Target, a DUF6665 family protein from Pelagibacterium: MTLRDSLDLIKAVNPEGGQAVLEHEILAERASSLNAAEARVQKTMAALHAENGDRPTLLADAREAVWAYFVQRELVGFRRHQDVIAAFNIPREVLNGLGMVRR

Starting minibinder, 88 residues: SRKEHPKLLEEIREAGEKLLKEKNIKVLAVLSDILLLTMQRAMEEISDAIDAEEDPEKKAELKQFLKDVHAVYPDLKVKLTKRIADAQ

Modelled complex:
Amino acid sequence: MTLRDSLDLIKAVNPEGGQAVLEHEILAERASSLNAAEARVQKTMAALHAENGDRPTLLADAREAVWAYFVQRELVGFRRHQDVIAAFNIPREVLNGLGMVRR
Amino acid sequence: SRKEHPKLLEEIREAGEKLLKEKNIKVLAVLSDILLLTMQRAMEEISDAIDAEEDPEKKAELKQFLKDVHAVYPDLKVKLTKRIADAQ
């Protein structure tokens, strides 16, 4: 589904027309899962930057959250993560350890 | 295209306003998630198009379009997320 397709879908919605929306619930569930993973990245980044806890644990939690987020992004069709790395100020130290999470 | 970019941005704004008024919570939640996801994917597609574009004028046009979509996305996400949360 493209941005054009989503805009057309929204334009077509009427007060009685909820049925067409139900055909897109699988994509919406994937988007919701991506949003949840994103929120965990934000939470772990905030904790890491505030040094709110044991640093090895904060770093491990951040790496796990970022790895899961990138996996979810790839499942919905993203090929690169540089825009979100910049947007969330994900430090190089977190990125350098992502391979550990897959192990 | 240049002519279609401002029109697409207006359609995004209009879609957002329509969703903010949507009374069916399931429709609101489903379509908000889809709109926001497809906007994110569109930003990646525009970025790919910028990298592949060799014409400096078209490249600059795409960069402006990416900047414009990127400027709209965070505000729309906050508004729709709040609207959905308030409705639950």
């Amino acid at each position: 589904m493209t941005l054009r397709d989503s805009l057309d879908l929204i334009k077509a919605v009427n007060p009685e027309g909820g049925q067409a929306v139900l055909e897109h619930e699988i994509l919406a569930e994937r988007a919701s899962s991506l949003n949840a993973a994103e929120a965990r990245v934000q939470k772990t980044m905030a904790a890491l930057h505030a040094e709110n806890g044991d640093r090895p644990t904060l770093l491990a939690d951040a790496r796990e959250a970022v790895w899961a987020y990138f996996v979810q992004r790839e499942l919905v069709g993203f090929r690169r993560h540089q825009d979100v790395i910049a947007a969330f100020n994900i430090p190089r130290e977190v990125l350098n350890g992502l391979g550990m999470v897959r192990r | 295209s240049r002519k279609e970019h401002p029109k697409l941005l207006e359609e995004i704004r209009e879609a957002g306003e329509k969703l903010l008024k949507e009374k069916n919570i399931k429709v609101l939640a489903v379509l908000s998630d889809i709109l926001l996801l497809t906007m994110q994917r569109a930003m990646e597609e525009i970025s790919d198009a910028i990298d592949a574009e060799e014409d400096p004028e078209k490249k600059a046009e795409l960069k402006q379009f990416l900047k414009d979509v990127h400027a709209v996305y965070p505000d729309l996400k906050v508004k729709l997320t709040k609207r959905i949360a308030d409705a639950q």

The site spans several target helices and loops. It offers nonpolar side chains such as Leu7, Ile10, Val21 and Leu27, the acidic Glu38, and a loop bearing Phe78, Arg79 and Arg80. The binder meets it mainly with helices 1 and 2, with helix 3 alongside.

Every structure and binding effect described here is computed, not measured. Substitutions always refer to the binder, and the parent is the best design so far, initially the starting one.

## Variant 1

Problem: What does Leu37→Val do in helix 2?

Solution: Predicted binding is weaker. Leucine packs against target Leu27, Ala31, Val76 and Phe78, whereas valine reaches only Val76 and is probably too short to span this patch. Binder Lys26 also loses its salt bridge to target Glu25.

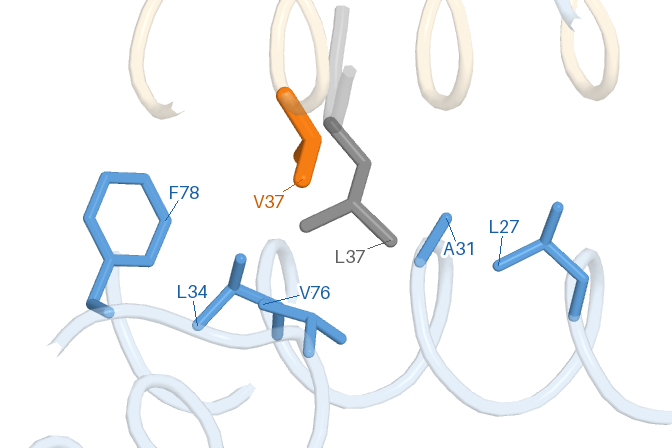
Leu37→Val near target Leu27, Ala31, Val76 and Phe78, with the old side chain gray, the new one orange and target residues blue. Each close-up shows one of several predicted models, with close polar atoms joined by dashes; some don't hold up in repeat predictions, and the text doesn't count them.

## Variant 2

Problem: How does Glu11→Ile in helix 1 fare?

Solution: It makes predicted binding much weaker, and the complex cannot be modelled with confidence. Glutamate forms a salt bridge with target Arg4. Isoleucine has no charge to offer, so helix 1 may lose an anchor.

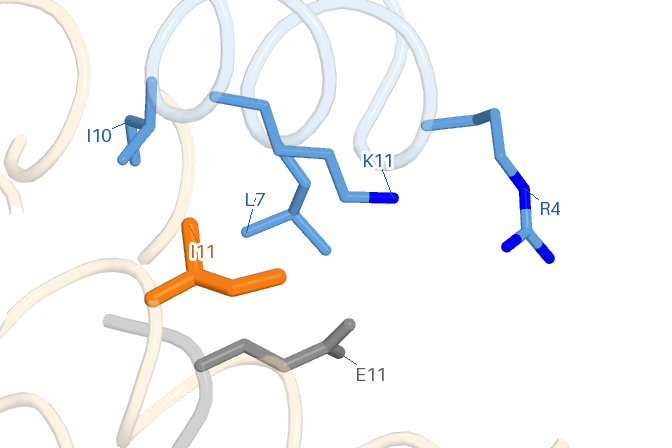
Glu11→Ile with target Arg4, Leu7, Ile10 and Lys11.

## Variant 3

Problem: What follows from Arg41→Leu + Glu44→Asp?

Solution: Predicted binding is about the same, so the parent stays. Leucine gives up arginine's hydrogen bonds to the backbone of target Met1 and Val76, but packs against Gly77 and Phe78. Aspartate keeps a hydrogen bond to the target Arg79 backbone and loses the salt bridge. A new bridge from binder Asp51 to target Arg80 may compensate.

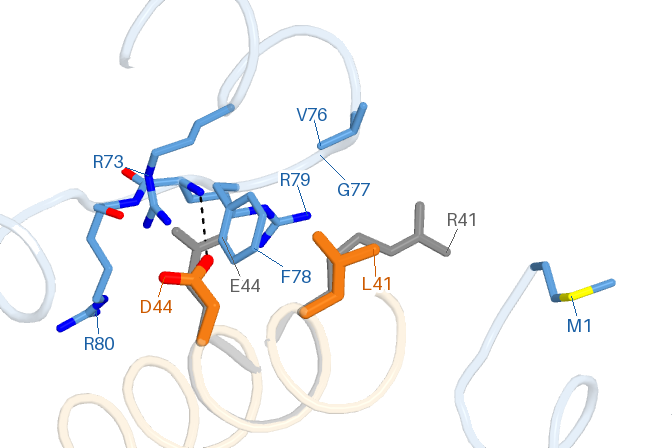
Arg41→Leu + Glu44→Asp with target Met1 and Val76 through Arg80.

## Variant 4

Problem: What is the effect of Leu37→Met + Asp48→Trp?

Solution: The pair weakens predicted binding. Methionine covers much of leucine's patch, trading target Phe78 for Leu34. Tryptophan rests against target Arg79 and Arg80, where aspartate makes salt bridges. Lost charge pairing is a plausible cause, but either substitution could be responsible.

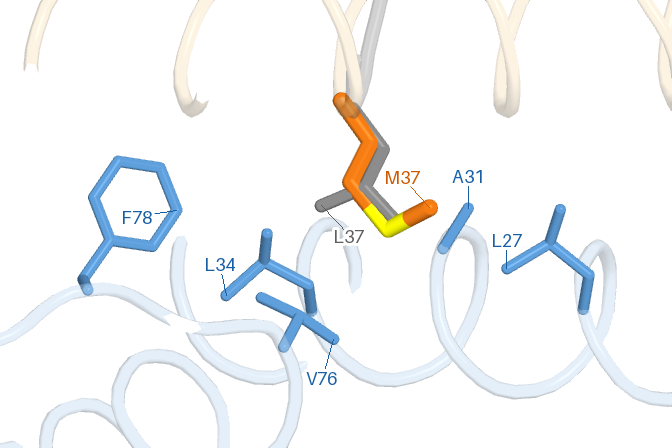
Leu37→Met with target Leu27, Ala31, Leu34, Val76 and Phe78.

## Variant 5

Problem: What happens with Lys77→Ser in helix 3?

Solution: Predicted binding becomes much weaker. Lysine's salt bridge to target Glu38 disappears, and the short serine finds no lasting partner here. Binder Val27 and Leu31 also leave target Val21, suggesting that the disturbance spreads to helix 2.

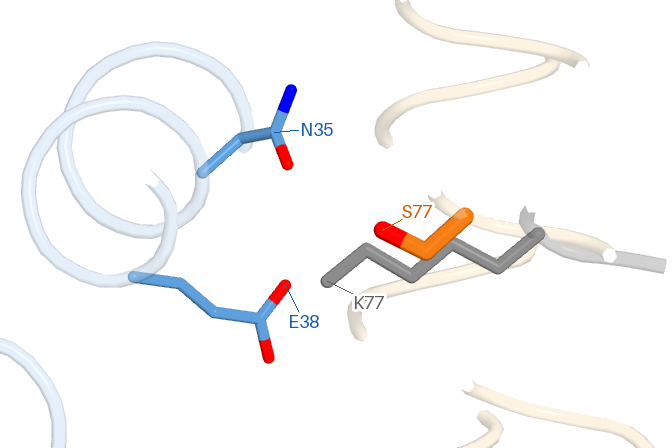
Lys77→Ser with target Asn35 and Glu38.

## Variant 6

Problem: How does the binder respond to Leu35→Gln + Glu44→Lys?

Solution: Predicted binding is much weaker, with no reliable placement of the binder. In the parent, Leu35 touches target Ile10, and Glu44 engages Arg79 and Arg80 in the target loop. A polar group at a nonpolar contact could be costly, as could a positive charge beside arginines; their shares cannot be separated.

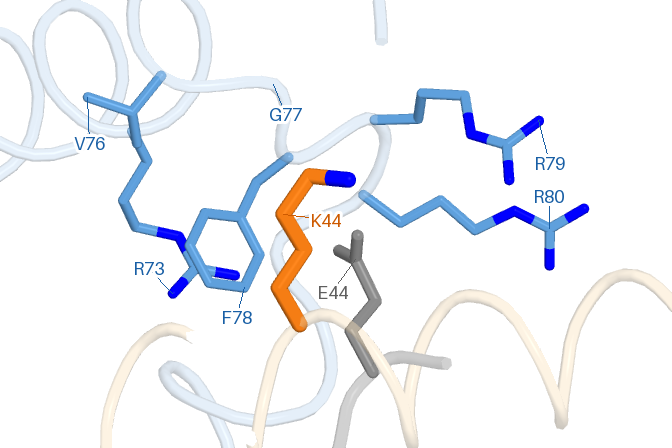
Glu44→Lys with target Arg73 and Val76 through Arg80.

## Variant 7

Problem: What does Arg41→Lys do in helix 2?

Solution: Predicted binding is stronger, and this variant becomes the parent. Lysine keeps the packing against target Phe78 and the hydrogen bond to the Val76 backbone, while dropping the one to Met1. The contacts do not explain the gain, though a slimmer side chain may fit more easily.

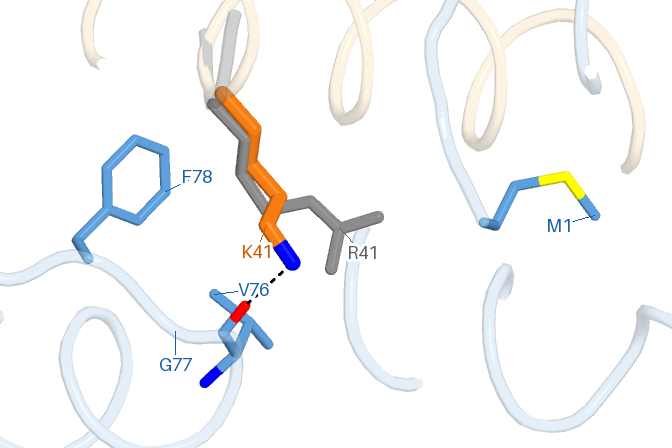
Arg41→Lys with target Met1, Val76, Gly77 and Phe78.

## Variant 8

Problem: What comes of reversing the charge with Lys41→Asp?

Solution: The reversal leaves predicted binding much weaker. Aspartate abandons target Val76 and Phe78 for a salt bridge with Arg80. The binder shifts, and its Val27 and Leu31 lose target Val21. The new bridge apparently cannot repay the lost packing.

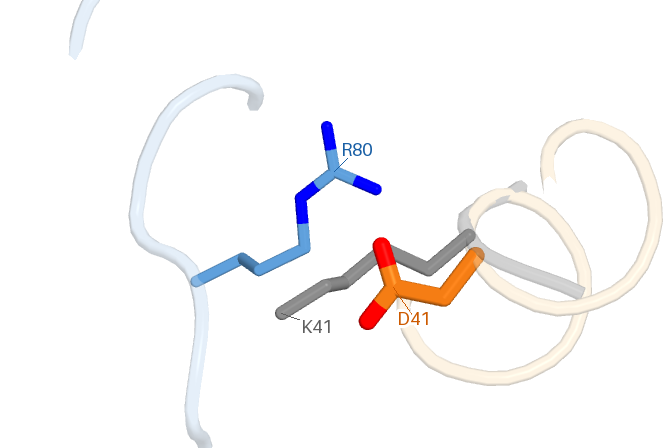
Lys41→Asp with target Arg80, the old binder laid onto the new pose.

## Variant 9

Problem: How does Val30→Thr + Lys77→Ser fare?

Solution: Predicted binding is much stronger, and both substitutions pass into the new parent. Threonine, shaped like valine, keeps the contacts with target Val21 and Ala28. Serine replaces the salt bridge to target Glu38 with hydrogen bonds to Glu38 and Gln42. Binder Asp33 gains target Ala31 and Ser32, and binder Leu36 gains target Asn35, although binder Lys41 and Glu44 each lose a hydrogen bond.

The same serine fares badly in variant 5, which has Val30 and Arg41. Its value therefore seems to depend on its surroundings, and neither substitution can take the credit alone.

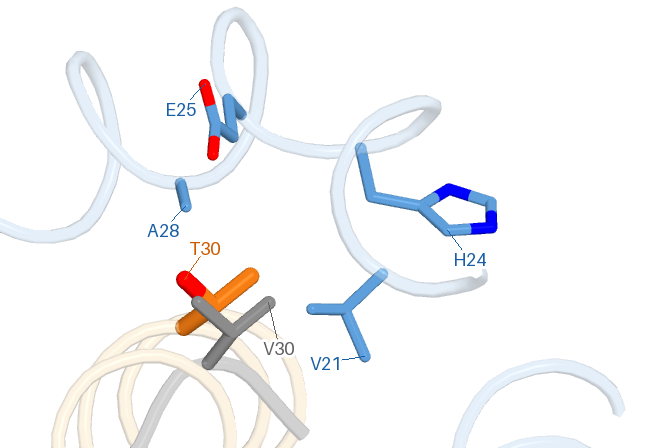
Val30→Thr with target Val21, His24, Glu25 and Ala28.

## Variant 10

Problem: What follows from Leu8→Met + Glu11→Ile in helix 1?

Solution: Together they give much weaker predicted binding. Methionine packs against target Leu3 and Leu7, which leucine only grazes. Isoleucine touches target Lys11 but forfeits the Arg4 salt bridge, and binder Ala15 and Lys18 lose contacts with target Ile10. Variant 2 makes the isoleucine the likelier cause.

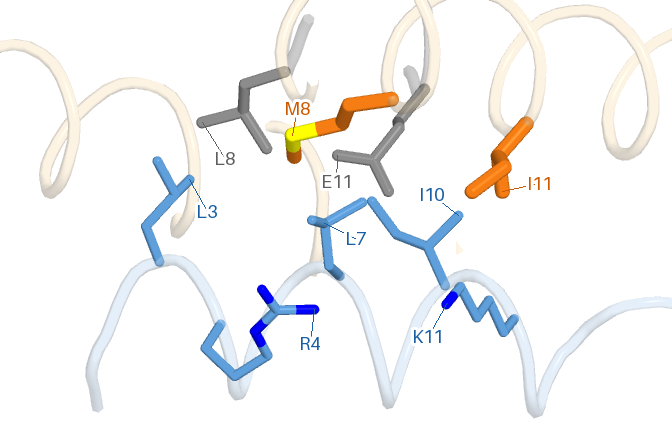
Leu8→Met + Glu11→Ile with target Leu3, Arg4, Leu7, Ile10 and Lys11.

## Variant 11

Problem: What is the effect of Pro74→Val in helix 3?

Solution: Predicted binding is much weaker. Proline's ring lies against target Ala87 and Phe88; valine keeps only Ala87. Binder Glu44 and Asp48 also lose polar contacts with target Arg79. Proline constrains the backbone, so it may help position this part of the binder.

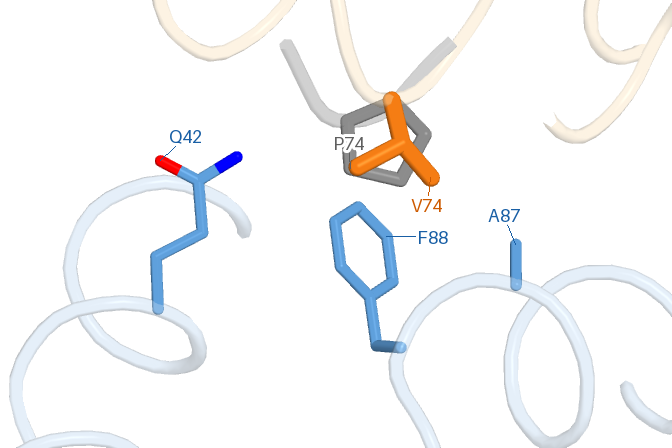
Pro74→Val with target Gln42, Ala87 and Phe88.

## Variant 12

Problem: What does Tyr73→Trp do in helix 3?

Solution: Much weaker binding is predicted. Tryptophan retains the packing against target Glu38 and Phe88 and adds Val84 and Ala87, but loses tyrosine's hydrogen bond to Glu38. A well-placed hydroxyl seems to matter more here than extra surface.

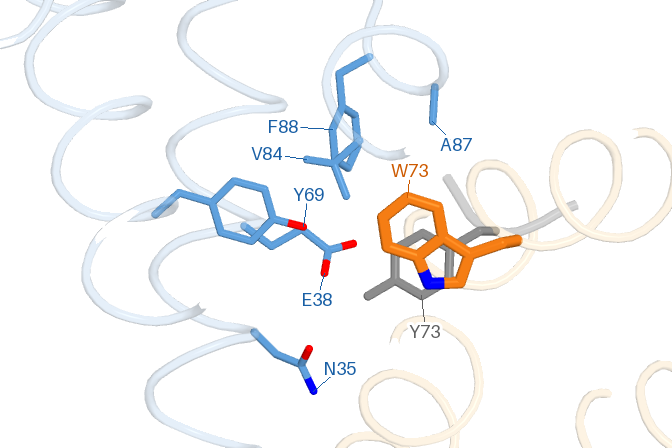
Tyr73→Trp with target Glu38, Val84, Ala87 and Phe88.

## Variant 13

Problem: What happens with Leu19→Tyr + Pro74→Phe?

Solution: Predicted binding ends up much weaker. Tyrosine trades leucine's packing against target Ile10 for hydrogen bonds to the Ile10 and Val13 backbone and a contact with Pro15. Neighbouring binder Lys18 loses its hold on target Ile10 and Lys11. Phenylalanine preserves proline's contacts with target Ala87 and Phe88, but not its backbone constraint. Either change could be the cause.

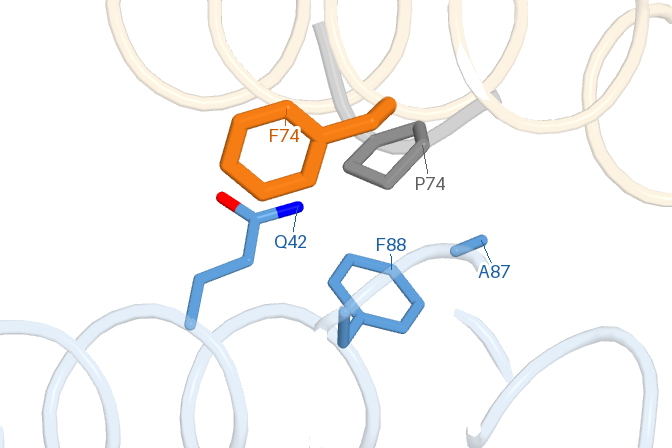
Pro74→Phe with target Gln42, Ala87 and Phe88.

## Variant 14

Problem: How does the binder respond to Leu31→Glu + Asp48→Phe?

Solution: Predicted binding is much weaker. Leucine sits among target Leu9, Ile10 and Val21, whereas glutamate hydrogen-bonds to His24 and the binder moves. Phenylalanine touches target Arg80 but cannot form aspartate's salt bridges to Arg79 and Arg80. Both changes look mismatched, putting charge at a nonpolar patch and removing it at a charged one.

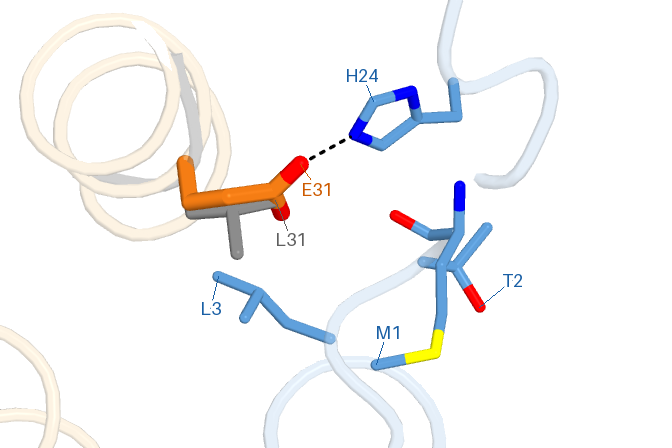
Leu31→Glu with target Met1, Thr2, Leu3 and His24, the old binder laid onto the new pose.

## Variant 15

Problem: What comes of Asp48→Gly + His70→Phe?

Solution: This combination makes predicted binding much weaker. Glycine has no side chain to reach target Arg79 and Arg80, and it tends to loosen helices. Phenylalanine packs against target Asp83, Ala86 and Ala87 as histidine does, but cannot hydrogen-bond to Asp83. Both polar losses may contribute.

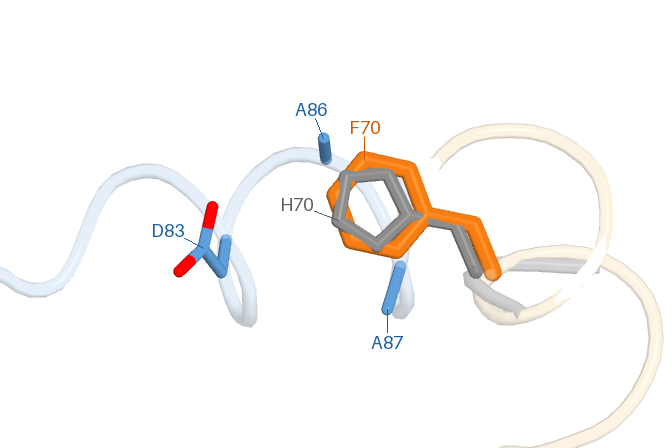
His70→Phe with target Asp83, Ala86 and Ala87.

## Variant 16

Problem: What follows from Lys18→Phe + Leu36→Tyr?

Solution: Predicted binding is much weaker. Phenylalanine still touches target Ile10 and Val13, but lysine's hydrogen bonds to the backbone of Ile10, Lys11 and Val13 vanish. Tyrosine, like leucine, rests against target Asn35. Lysine probably caps the end of a target helix, making its loss the leading suspect, though it is not tested alone.

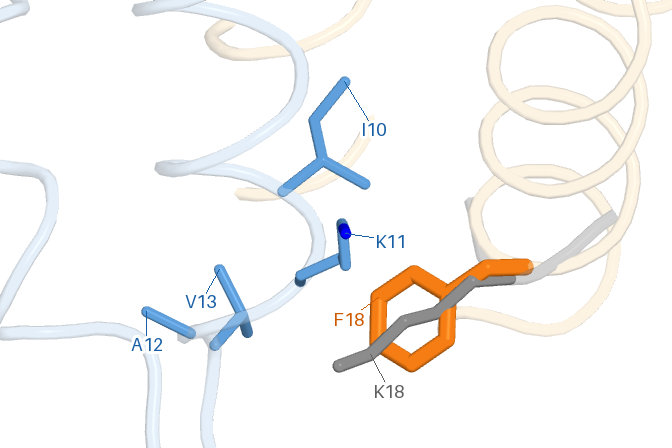
Lys18→Phe with target Ile10, Lys11, Ala12 and Val13.

## Variant 17

Problem: What does Lys41→Arg do in the current parent?

Solution: Restoring arginine gives much weaker predicted binding. Both side chains pack against target Phe78, so the local contacts do not explain it. Farther off, binder Val27 and Leu31 lose target Val21, hinting that helix 2 sits differently. The preference for lysine agrees with variant 7.

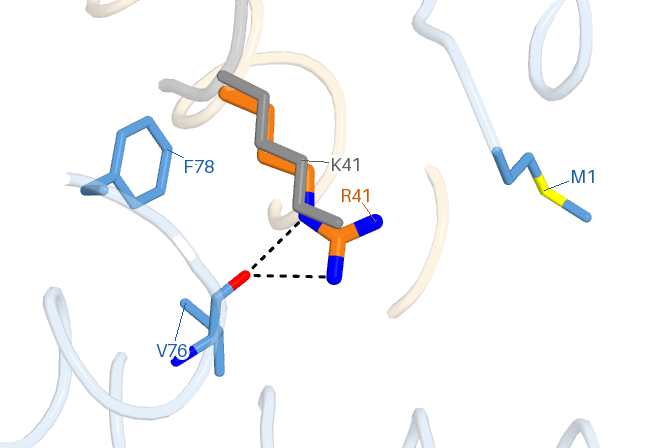
Lys41→Arg with target Met1, Val76 and Phe78.

## Variant 18

Problem: How does Leu8→Asp in helix 1 fare?

Solution: Predicted binding is essentially unchanged, and the parent is kept. Leucine only brushes target Leu3, Arg4 and Leu7, and aspartate makes no persistent contact. This position seems to lie at the rim, with little to lose.

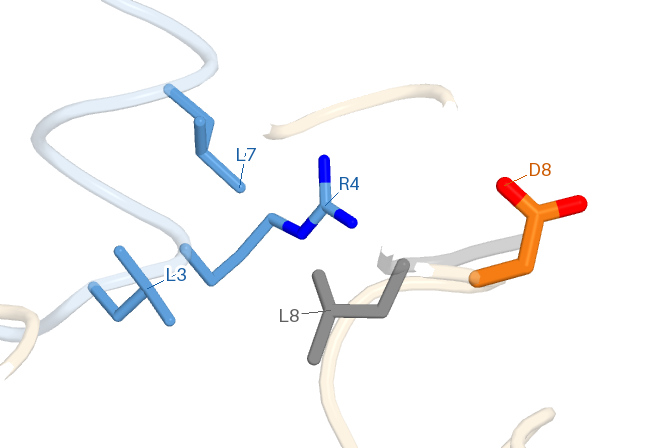
Leu8→Asp with target Leu3, Arg4 and Leu7.

## The resulting design

The best design is variant 9, carrying Val30→Thr + Arg41→Lys + Lys77→Ser. Its predicted binding is much stronger than that of the starting binder, and its interface is modelled with confidence.

Final sequence: SRKEHPKLLEEIREAGEKLLKEKNIKVLATLSDILLLTMQKAMEEISDAIDAEEDPEKKAELKQFLKDVHAVYPDLSVKLTKRIADAQ

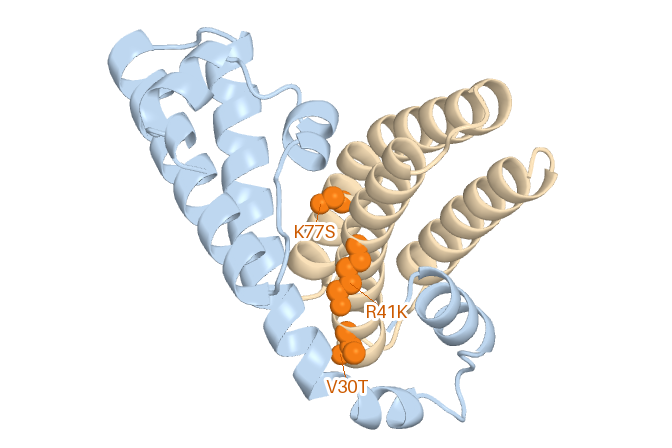
The final complex, with the target pale blue, the binder pale orange and side chains that differ from the start as orange spheres.

## What the target wants

The predictions favor a nonpolar centre, with binder Leu31 and Leu35 against target Ile10 and Leu37 reaching Leu27, Ala31 and Phe78. Around it they favor matched polar groups: binder Glu11 for target Arg4, Lys18 for the backbone around Ile10, and acids at binder positions 44 and 48 for the Arg79 and Arg80 loop. The evidence for binder positions 18, 31, 35, 44 and 48 comes only from paired substitutions.

Beside target Phe78, binder Lys41 is preferred to arginine or aspartate. In helix 3, the predictions favor Tyr73 for target Glu38, Pro74 against Ala87 and Phe88, and, less certainly, His70 for Asp83. Binder Ser77 is favored only in the company of Thr30 and Lys41, while position 8 tolerates aspartate.

They argue against shortening Leu37, putting polar groups in the nonpolar centre, and exchanging salt bridges or hydrogen bonds for greasy bulk.